# Mutational trials on a minibinder designed against hydantoin racemase

Target, hydantoin racemase (possibly a single domain of it): MLGIIRVLTTKDNQVLQEHGRRLTELYGIDSKSSCIASQPNGIYDDESEKAAIPKIVALAQEMAEDEEIEAITISCAADPGLKEARQAVDIPVFGAGICGAHAASMVGSKVAVVGITEQPPSAMKKQLGETFYNYAFSPRLRKTTDLFQQYAKPELLRVINKAIEAGADVILFACTGFSTIRLKAYLQKHLEVPVIDLVEAQGIAYQLFRKEQPE

Starting binder, 90 residues: SSNYSDEEIEAIMNRYLEMKANEYRADGVKVEDPEAMMKENIGMPPEDLKESVESAIEEVEEESGGELSPEEAEERILKLLEKRMVQRLQ

The predicted pose of the binder on its target:
């Protein structure tokens, strides 16, 4: 099964299982989700990311002791601690950002990254390399909580359409919160280009290397 | 386990639903079915919201030792629900 590292501290099972439940619904993937300690606000800047890395590595090492866990994904677009976790465990480790970037590059050559920050995530831009084309964001959607606003989906569609008009042939989400609000399903009603969701991309990466399961 | 009845839990659920619906209405959006709004826009079907309310009640009762008035407890529960709803976007 897939180990999912959540990069915040929570006591709420709905929050903990948000990504794994999506992967079960979409792909029938069995997963085990665990969260890091002492970071109730998660990762939101360089300092909080640095604080999270040793906790992510420790959790990856703990997960790797479970014989049922075949791979680990760090379910955050920044791929925090990915390099360090890979050095610390012997099973495959990946992350939302690297999975999304490679999935997008497989389907198109002019990837528009869509996010809620002024700049694309630097790790994601690096992973895309020559396939990075442009970045779409809206000044009306600058905090994660703005994603719950009724205008969030129409506004994201508006800036995405501008990126497509400029030449983008694939849309890559820059945060896992877009999966939570079901943004892909909304956009697919309006767009003709592929849309890459980061939670889905982690599931696809797991499916590519796991052994086929007899019934 | 919680000392809240099913009716008290449902009342808190309905207050949270109405609070979120009123945020949309303030932006000029007509909301006739707050549960559908929560499911479609926020990805929170009523069964999952009930579980989150139950979990929030348990945490507030543990933190307060049961010393809060009903109004103070509800305010704390609603704030905790909103914090956890935001956490889902991580």

In the starting design, the end of the binder's fourth helix lay across the site. Binder Gln87 hydrogen-bonded to target Thr9, Thr10 and Pro40, Arg88 formed a salt bridge with target Glu18, and Leu89 rested against target Thr144, Leu147, Phe148, Gly177 and Thr180. The binder's first two helices approached target Phe148, Gln150 and Lys153, while its third met target Asp12 and Gln14.

All complexes described here were modeled, and all binding outcomes were predicted rather than measured. Each trial mutated the running best, initially the starting design, and was compared with it.

## Trial 1: isoleucine in place of Val29, arginine in place of Glu59, glutamine in place of Arg88

Predicted binding by this variant trailed that of the running best by a wide margin, and it was not retained. No reliable complex emerged. Binder Val29, in a loop, had rested on target Gln150, and Glu59, in helix 3, had grazed target Lys11. Neutral Gln88 could not reproduce the salt bridge to target Glu18, and Arg59 may have repelled Lys11, but the effects could not be separated.

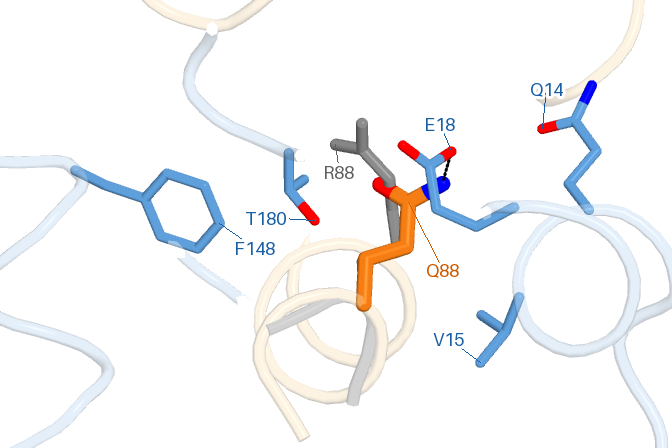
Glutamine (orange) in place of binder Arg88 (gray), with target Gln14, Val15, Glu18, Phe148 and Thr180 (blue). Dashes in these pictures mark polar contacts in a single prediction; the text follows the consensus of the predictions, so the two can differ.

## Trial 2: isoleucine in place of Asn41, histidine in place of Ile42, asparagine in place of Ser55

The model indicated greatly improved binding, and the variant became the running best. In helix 2, binder Asn41 had only brushed target Lys153 and Ile181, whereas Ile41 packed against target Phe148 and Gln150. His42 preserved its predecessor's contact with Phe148. In helix 3, Asn55 hydrogen-bonded to target Asp12, which Ser55 had scarcely reached. Nonpolar cover for the aromatic ring and a new polar contact were both plausible contributors, although no mutation was tested alone.

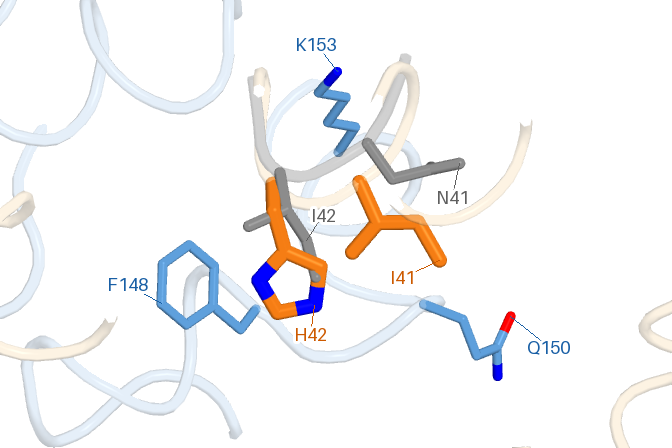
Isoleucine in place of binder Asn41 and histidine in place of Ile42, with target Phe148, Gln150 and Lys153.

## Trial 3: isoleucine in place of Val53, tyrosine in place of Arg84

With these mutations introduced, the predicted verdict for binding was improvement, and both were carried forward. Binder position 53, in helix 3, made no persistent target contact before or after. In helix 4, Tyr84 kept the packing against target Asp12 but gave up the salt bridge that Arg84 had made there in the running best. Binder Glu51 gained a hydrogen bond to target Asn13, while Asn55 lost its bond to Asp12. These exchanges did not clearly explain the gain.

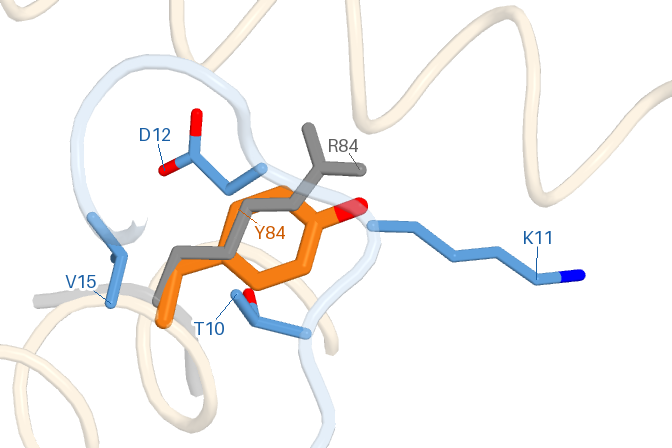
Tyrosine in place of binder Arg84, with target Thr10, Lys11, Asp12 and Val15.

## Trial 4: glutamate in place of Asp27, alanine in place of Val29, leucine in place of Glu59

The computed affinity of this variant came out behind that of the running best, and the mutations were dropped. Binder position 27, in helix 1, remained at the fringe of target Gln149. The smaller Ala29 lost most of valine's contact with target Gln150. Leu59 still lay against target Lys11 but offered it no opposite charge. Either loss could have contributed.

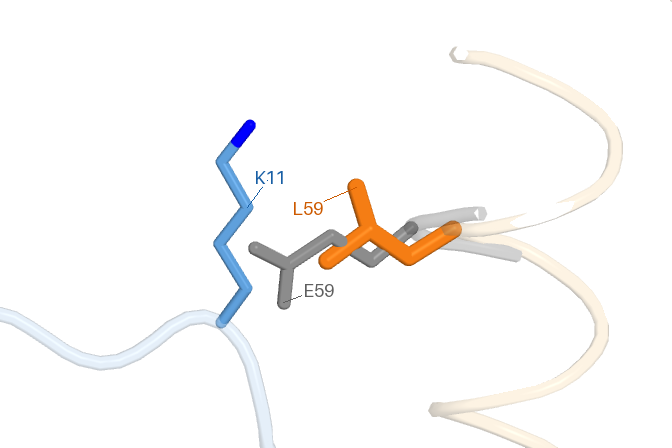
Leucine in place of binder Glu59, with target Lys11.

## Trial 5: phenylalanine in place of Met38

Predicted binding by the Phe38 variant surpassed that of the running best, which it replaced. Neither side chain at this helix 2 position held contact with the target. Elsewhere, binder Glu40 gained a salt bridge to target Lys153, Met44 settled against target Gln14, and Glu51 against target Asn13, while Asp48 drew away from Gln14. The benefit was presumably indirect, perhaps through altered packing within the binder.

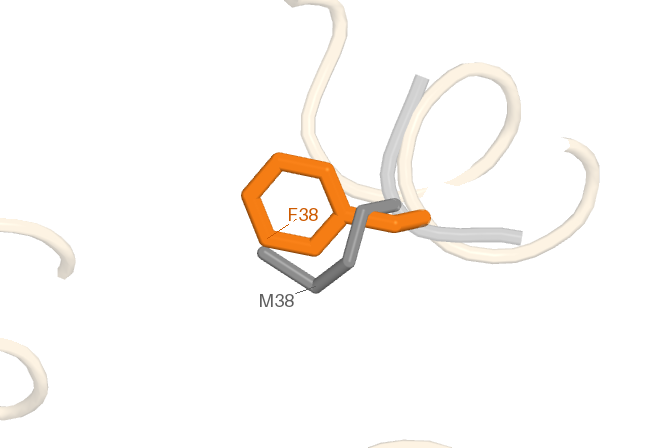
Phenylalanine in place of binder Met38, with no target residue near enough to be drawn.

## Trial 6: tyrosine in place of Met85

The model reported severely impaired binding for Tyr85, so methionine was kept. Binder Met85, in helix 4, had only skimmed target Phe148, whereas tyrosine packed against it. However, the salt bridge from binder Glu40 to target Lys153 disappeared, as did the contacts of binder Glu51 with target Asn13. Closer contact at position 85 may have shifted the rest of the binder.

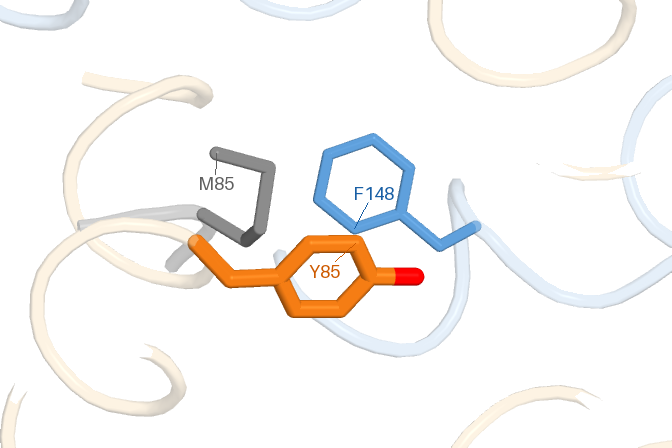
Tyrosine in place of binder Met85, with target Phe148.

## Trial 7: asparagine in place of Asp48, leucine in place of Val86, asparagine in place of Gln90

Once these mutations were made, the computed verdict was essentially no change, and the running best stood. Binder position 48, in helix 3, stayed marginal to target Gln14. Leu86, in helix 4, added target Phe148 to the existing contact with Thr145. The shorter terminal Asn90 lost contact with target Asn41, Gly42 and Ile43, but its backbone still bonded to target Arg6 and Thr176. The changes were either minor or mutually offsetting.

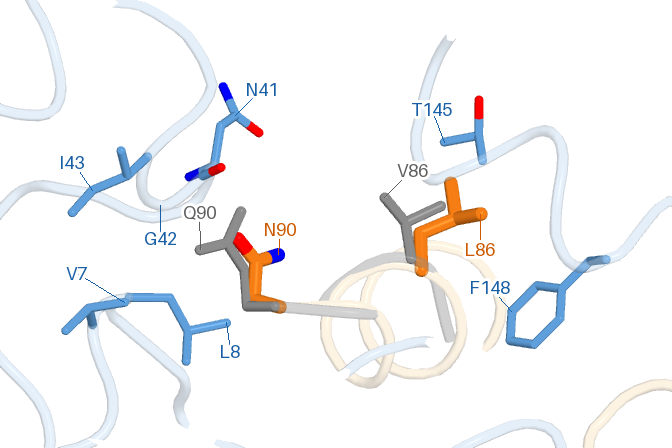
Asparagine in place of binder Gln90 and leucine in place of Val86, with target Leu8, Asn41, Gly42, Ile43, Thr145 and Phe148.

## Trial 8: phenylalanine in place of Met44

The expected affinity of the Phe44 variant fell short of the running best, and it was set aside. Binder Met44, in the loop after helix 2, had lain against target Gln14, but phenylalanine found no lasting contact. Salt bridges from binder Glu40 to target Lys153 and from Glu51 to target Arg21 were also lost. A flexible chain apparently suited this spot better than a rigid ring.

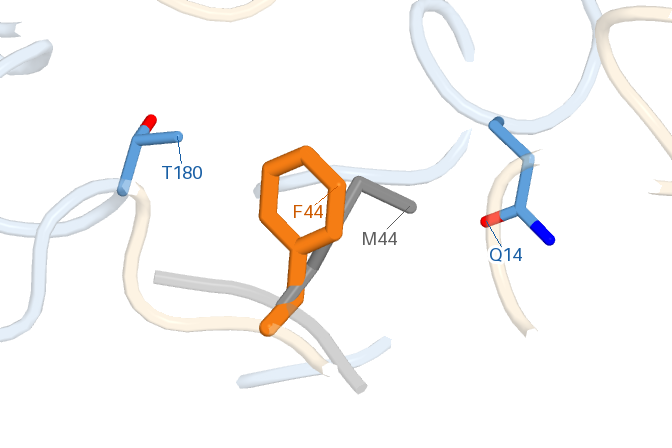
Phenylalanine in place of binder Met44, with target Gln14 and Thr180.

## Trial 9: glutamate in place of Lys83

Predicted binding by the Glu83 variant resembled that of the running best, and lysine was retained. Binder Lys83, in helix 4, had hardly reached target Pro40, and glutamate made no stable contact. The charge reversal was probably tolerated because the position was peripheral, even though binder Gln87 lost its hydrogen bonds to the backbone of target Thr9 and Pro40.

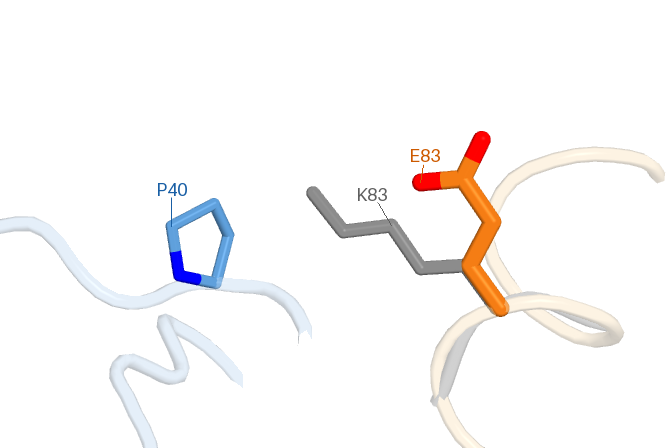
Glutamate in place of binder Lys83, with target Pro40.

## Trial 10: serine in place of Asn55, tyrosine in place of Arg88

Modeling indicated a large loss of binding, and neither mutation was kept. Binder Ser55 hydrogen-bonded to target Asp12 instead of the Asn13 backbone. Tyr88 spread over target Gln14, Val15, Glu18 and Thr180 and hydrogen-bonded to Glu18 and Arg21, but lacked arginine's salt bridge and its bond to the Thr180 backbone. Broader packing seemingly could not replace those interactions, although Tyr88 was not tested alone.

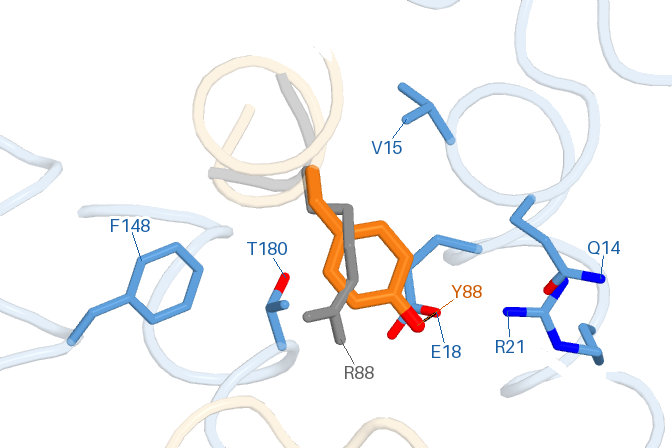
Tyrosine in place of binder Arg88, with target Gln14, Val15, Glu18, Arg21 and Thr180.

## Trial 11: proline in place of Leu89

With Pro89 introduced, the predicted verdict was severe impairment, and leucine stayed. The variant could not be placed on the target with confidence. Binder Leu89 had filled the largely nonpolar patch formed by target Thr144, Leu147, Phe148, Gly177 and Thr180. Proline lacks leucine's reach and constrains the backbone, so it probably both vacated this patch and distorted the helix end.

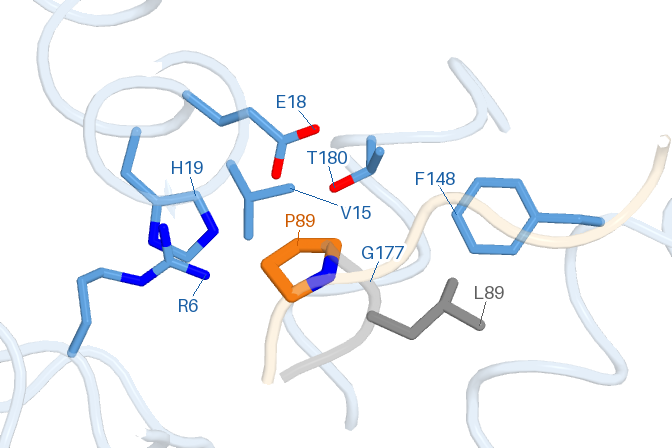
Proline in place of binder Leu89, with target Val15, Phe148, Gly177 and Thr180.

## Trial 12: phenylalanine in place of Glu62, asparagine in place of Gln87

The modeled affinity of this variant came out far behind the running best, and it was discarded. Binder Glu62, in helix 3, had formed a salt bridge with target Lys11, whereas Phe62 held no contact. Asn87 still packed against target Leu8 and Val15 but, being one methylene shorter, apparently could not reach the hydrogen-bonding groups of Thr9, Thr10 and Pro40. Either polar loss could have been responsible.

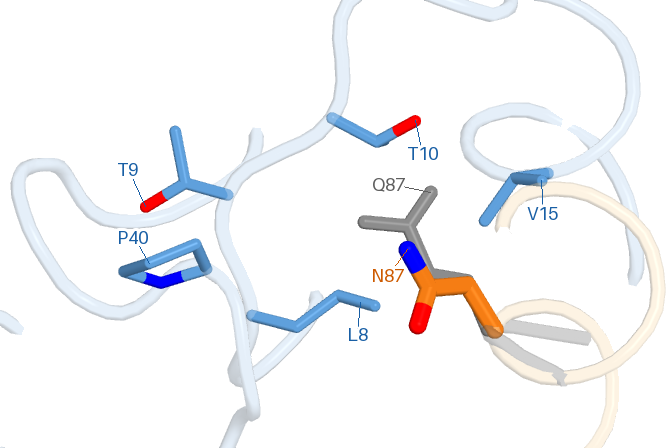
Asparagine in place of binder Gln87, with target Leu8, Thr9, Thr10, Val15 and Pro40.

## Trial 13: leucine in place of Met85, lysine in place of Arg88

Predicted binding lagged far behind that of the running best, which remained unchanged. Binder Lys88 kept the salt bridge to target Glu18, but lost arginine's packing and side-chain bond at Thr180 and brought its charge near target Arg21. Leu85, like Tyr85 earlier, packed against target Phe148 while the salt bridge from binder Glu40 to target Lys153 vanished. Positive charge at position 88 may therefore have been insufficient, though Leu85 could also have accounted for the decline.

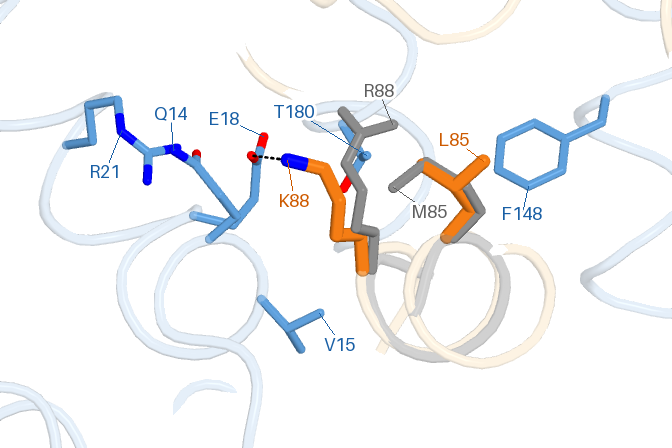
Lysine in place of binder Arg88 and leucine in place of Met85, with target Val15, Glu18, Arg21, Phe148 and Thr180.

## Trial 14: valine in place of Ile41, glutamine in place of Asn55, glutamate in place of Leu89

The model output showed greatly impaired binding, and the mutations were not adopted. No dependable binding geometry was obtained. Val41 shortened the binder's side chain at target Phe148 and Gln150, and Gln55 lengthened the one at target Asp12 and Asn13. Glu89 would have put a charge into leucine's nonpolar patch. Given the result with Pro89, this was the likeliest cause, but it was not isolated.

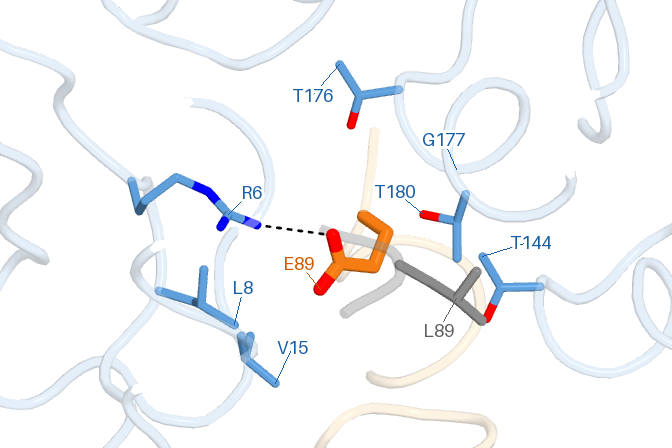
Glutamate in place of binder Leu89, with target Leu8, Val15, Thr144, Gly177 and Thr180.

## Trial 15: methionine in place of Tyr24, glutamine in place of Asp48, tyrosine in place of Glu59

The computed verdict for these mutations was strong impairment, and none was carried forward. The complex was too uncertain for new contacts to be assigned. Binder Tyr24, in helix 1, had hydrogen-bonded to the backbone of target Phe148, which methionine's side chain cannot do. Tyr59 removed an acid beside target Lys11, while Asp48 had been only marginal to target Gln14. The first two changes were the more plausible causes.

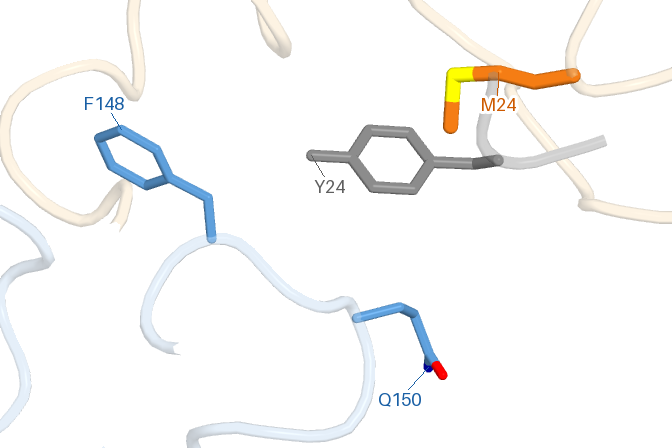
Methionine in place of binder Tyr24, superimposed on the earlier design's pose, with target Phe148 and Gln150.

## Trial 16: serine in place of Asn55, leucine in place of Gln90

The predicted affinity of this variant came out about even with the running best, which was kept. Binder Ser55 hydrogen-bonded to target Asp12 and the Asn13 backbone. Leu90 lost glutamine's side-chain hydrogen bonds and the backbone bond to target Thr176, but kept the one to Arg6 and packed against target Leu8 and Asn41. The apparent tolerance of Ser55 pointed to Tyr88 as the main liability in trial 10.

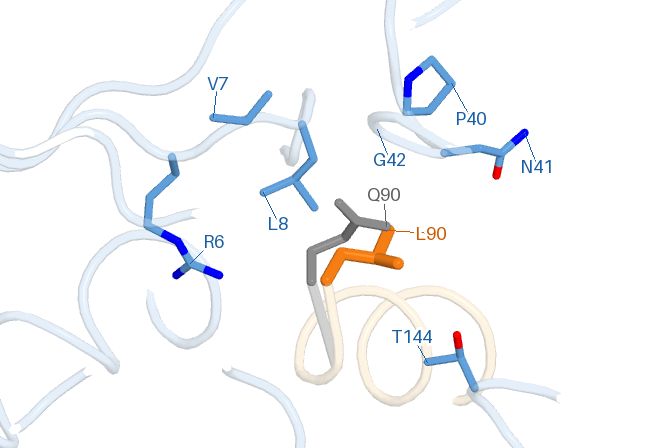
Leucine in place of binder Gln90, with target Arg6, Leu8, Asn41 and Gly42.

## Final design

The best design overall was that of trial 5, carrying Phe38, Ile41, His42, Ile53, Asn55 and Tyr84. Its interface was modeled with confidence, and its predicted binding was far better than that of the starting design.

Final sequence: SSNYSDEEIEAIMNRYLEMKANEYRADGVKVEDPEAMFKEIHGMPPEDLKESIENAIEEVEEESGGELSPEEAEERILKLLEKYMVQRLQ

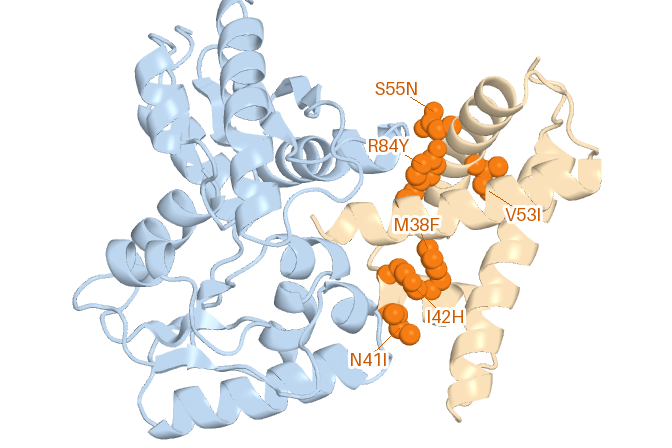
The final complex, with the target in pale blue, the binder in pale orange and side chains that differ from the start as orange spheres.

## What the predictions favored

The predictions favored an intact end to the binder's fourth helix: leucine at 89 for the nonpolar patch around target Leu147 and Phe148, arginine at 88 to engage both target Glu18 and Thr180, and glutamine at 87 to reach target Thr10. Every variant altering these positions fared far worse, although only Leu89 was mutated alone.

Around this core, the preferred binder had nonpolar Ile41 and Val29 at the target's Phe148 and Gln150 surface, Tyr24 bonding to the Phe148 backbone, and a small polar residue at 55 near target Asp12. Its acidic residues faced target bases: Glu40 at Lys153, Glu51 at Arg21, and Glu59 and Glu62 at Lys11. Much of this evidence came from combined mutations. Phe38 helped without touching the target, while binder positions 83, 86 and 90 appeared tolerant.

The predictions argued against proline or an acid at 89, a ring in place of Met44, and replacing Met85 with residues that pressed closer to target Phe148. Added local packing did not pay when polar contacts across the interface were lost with it.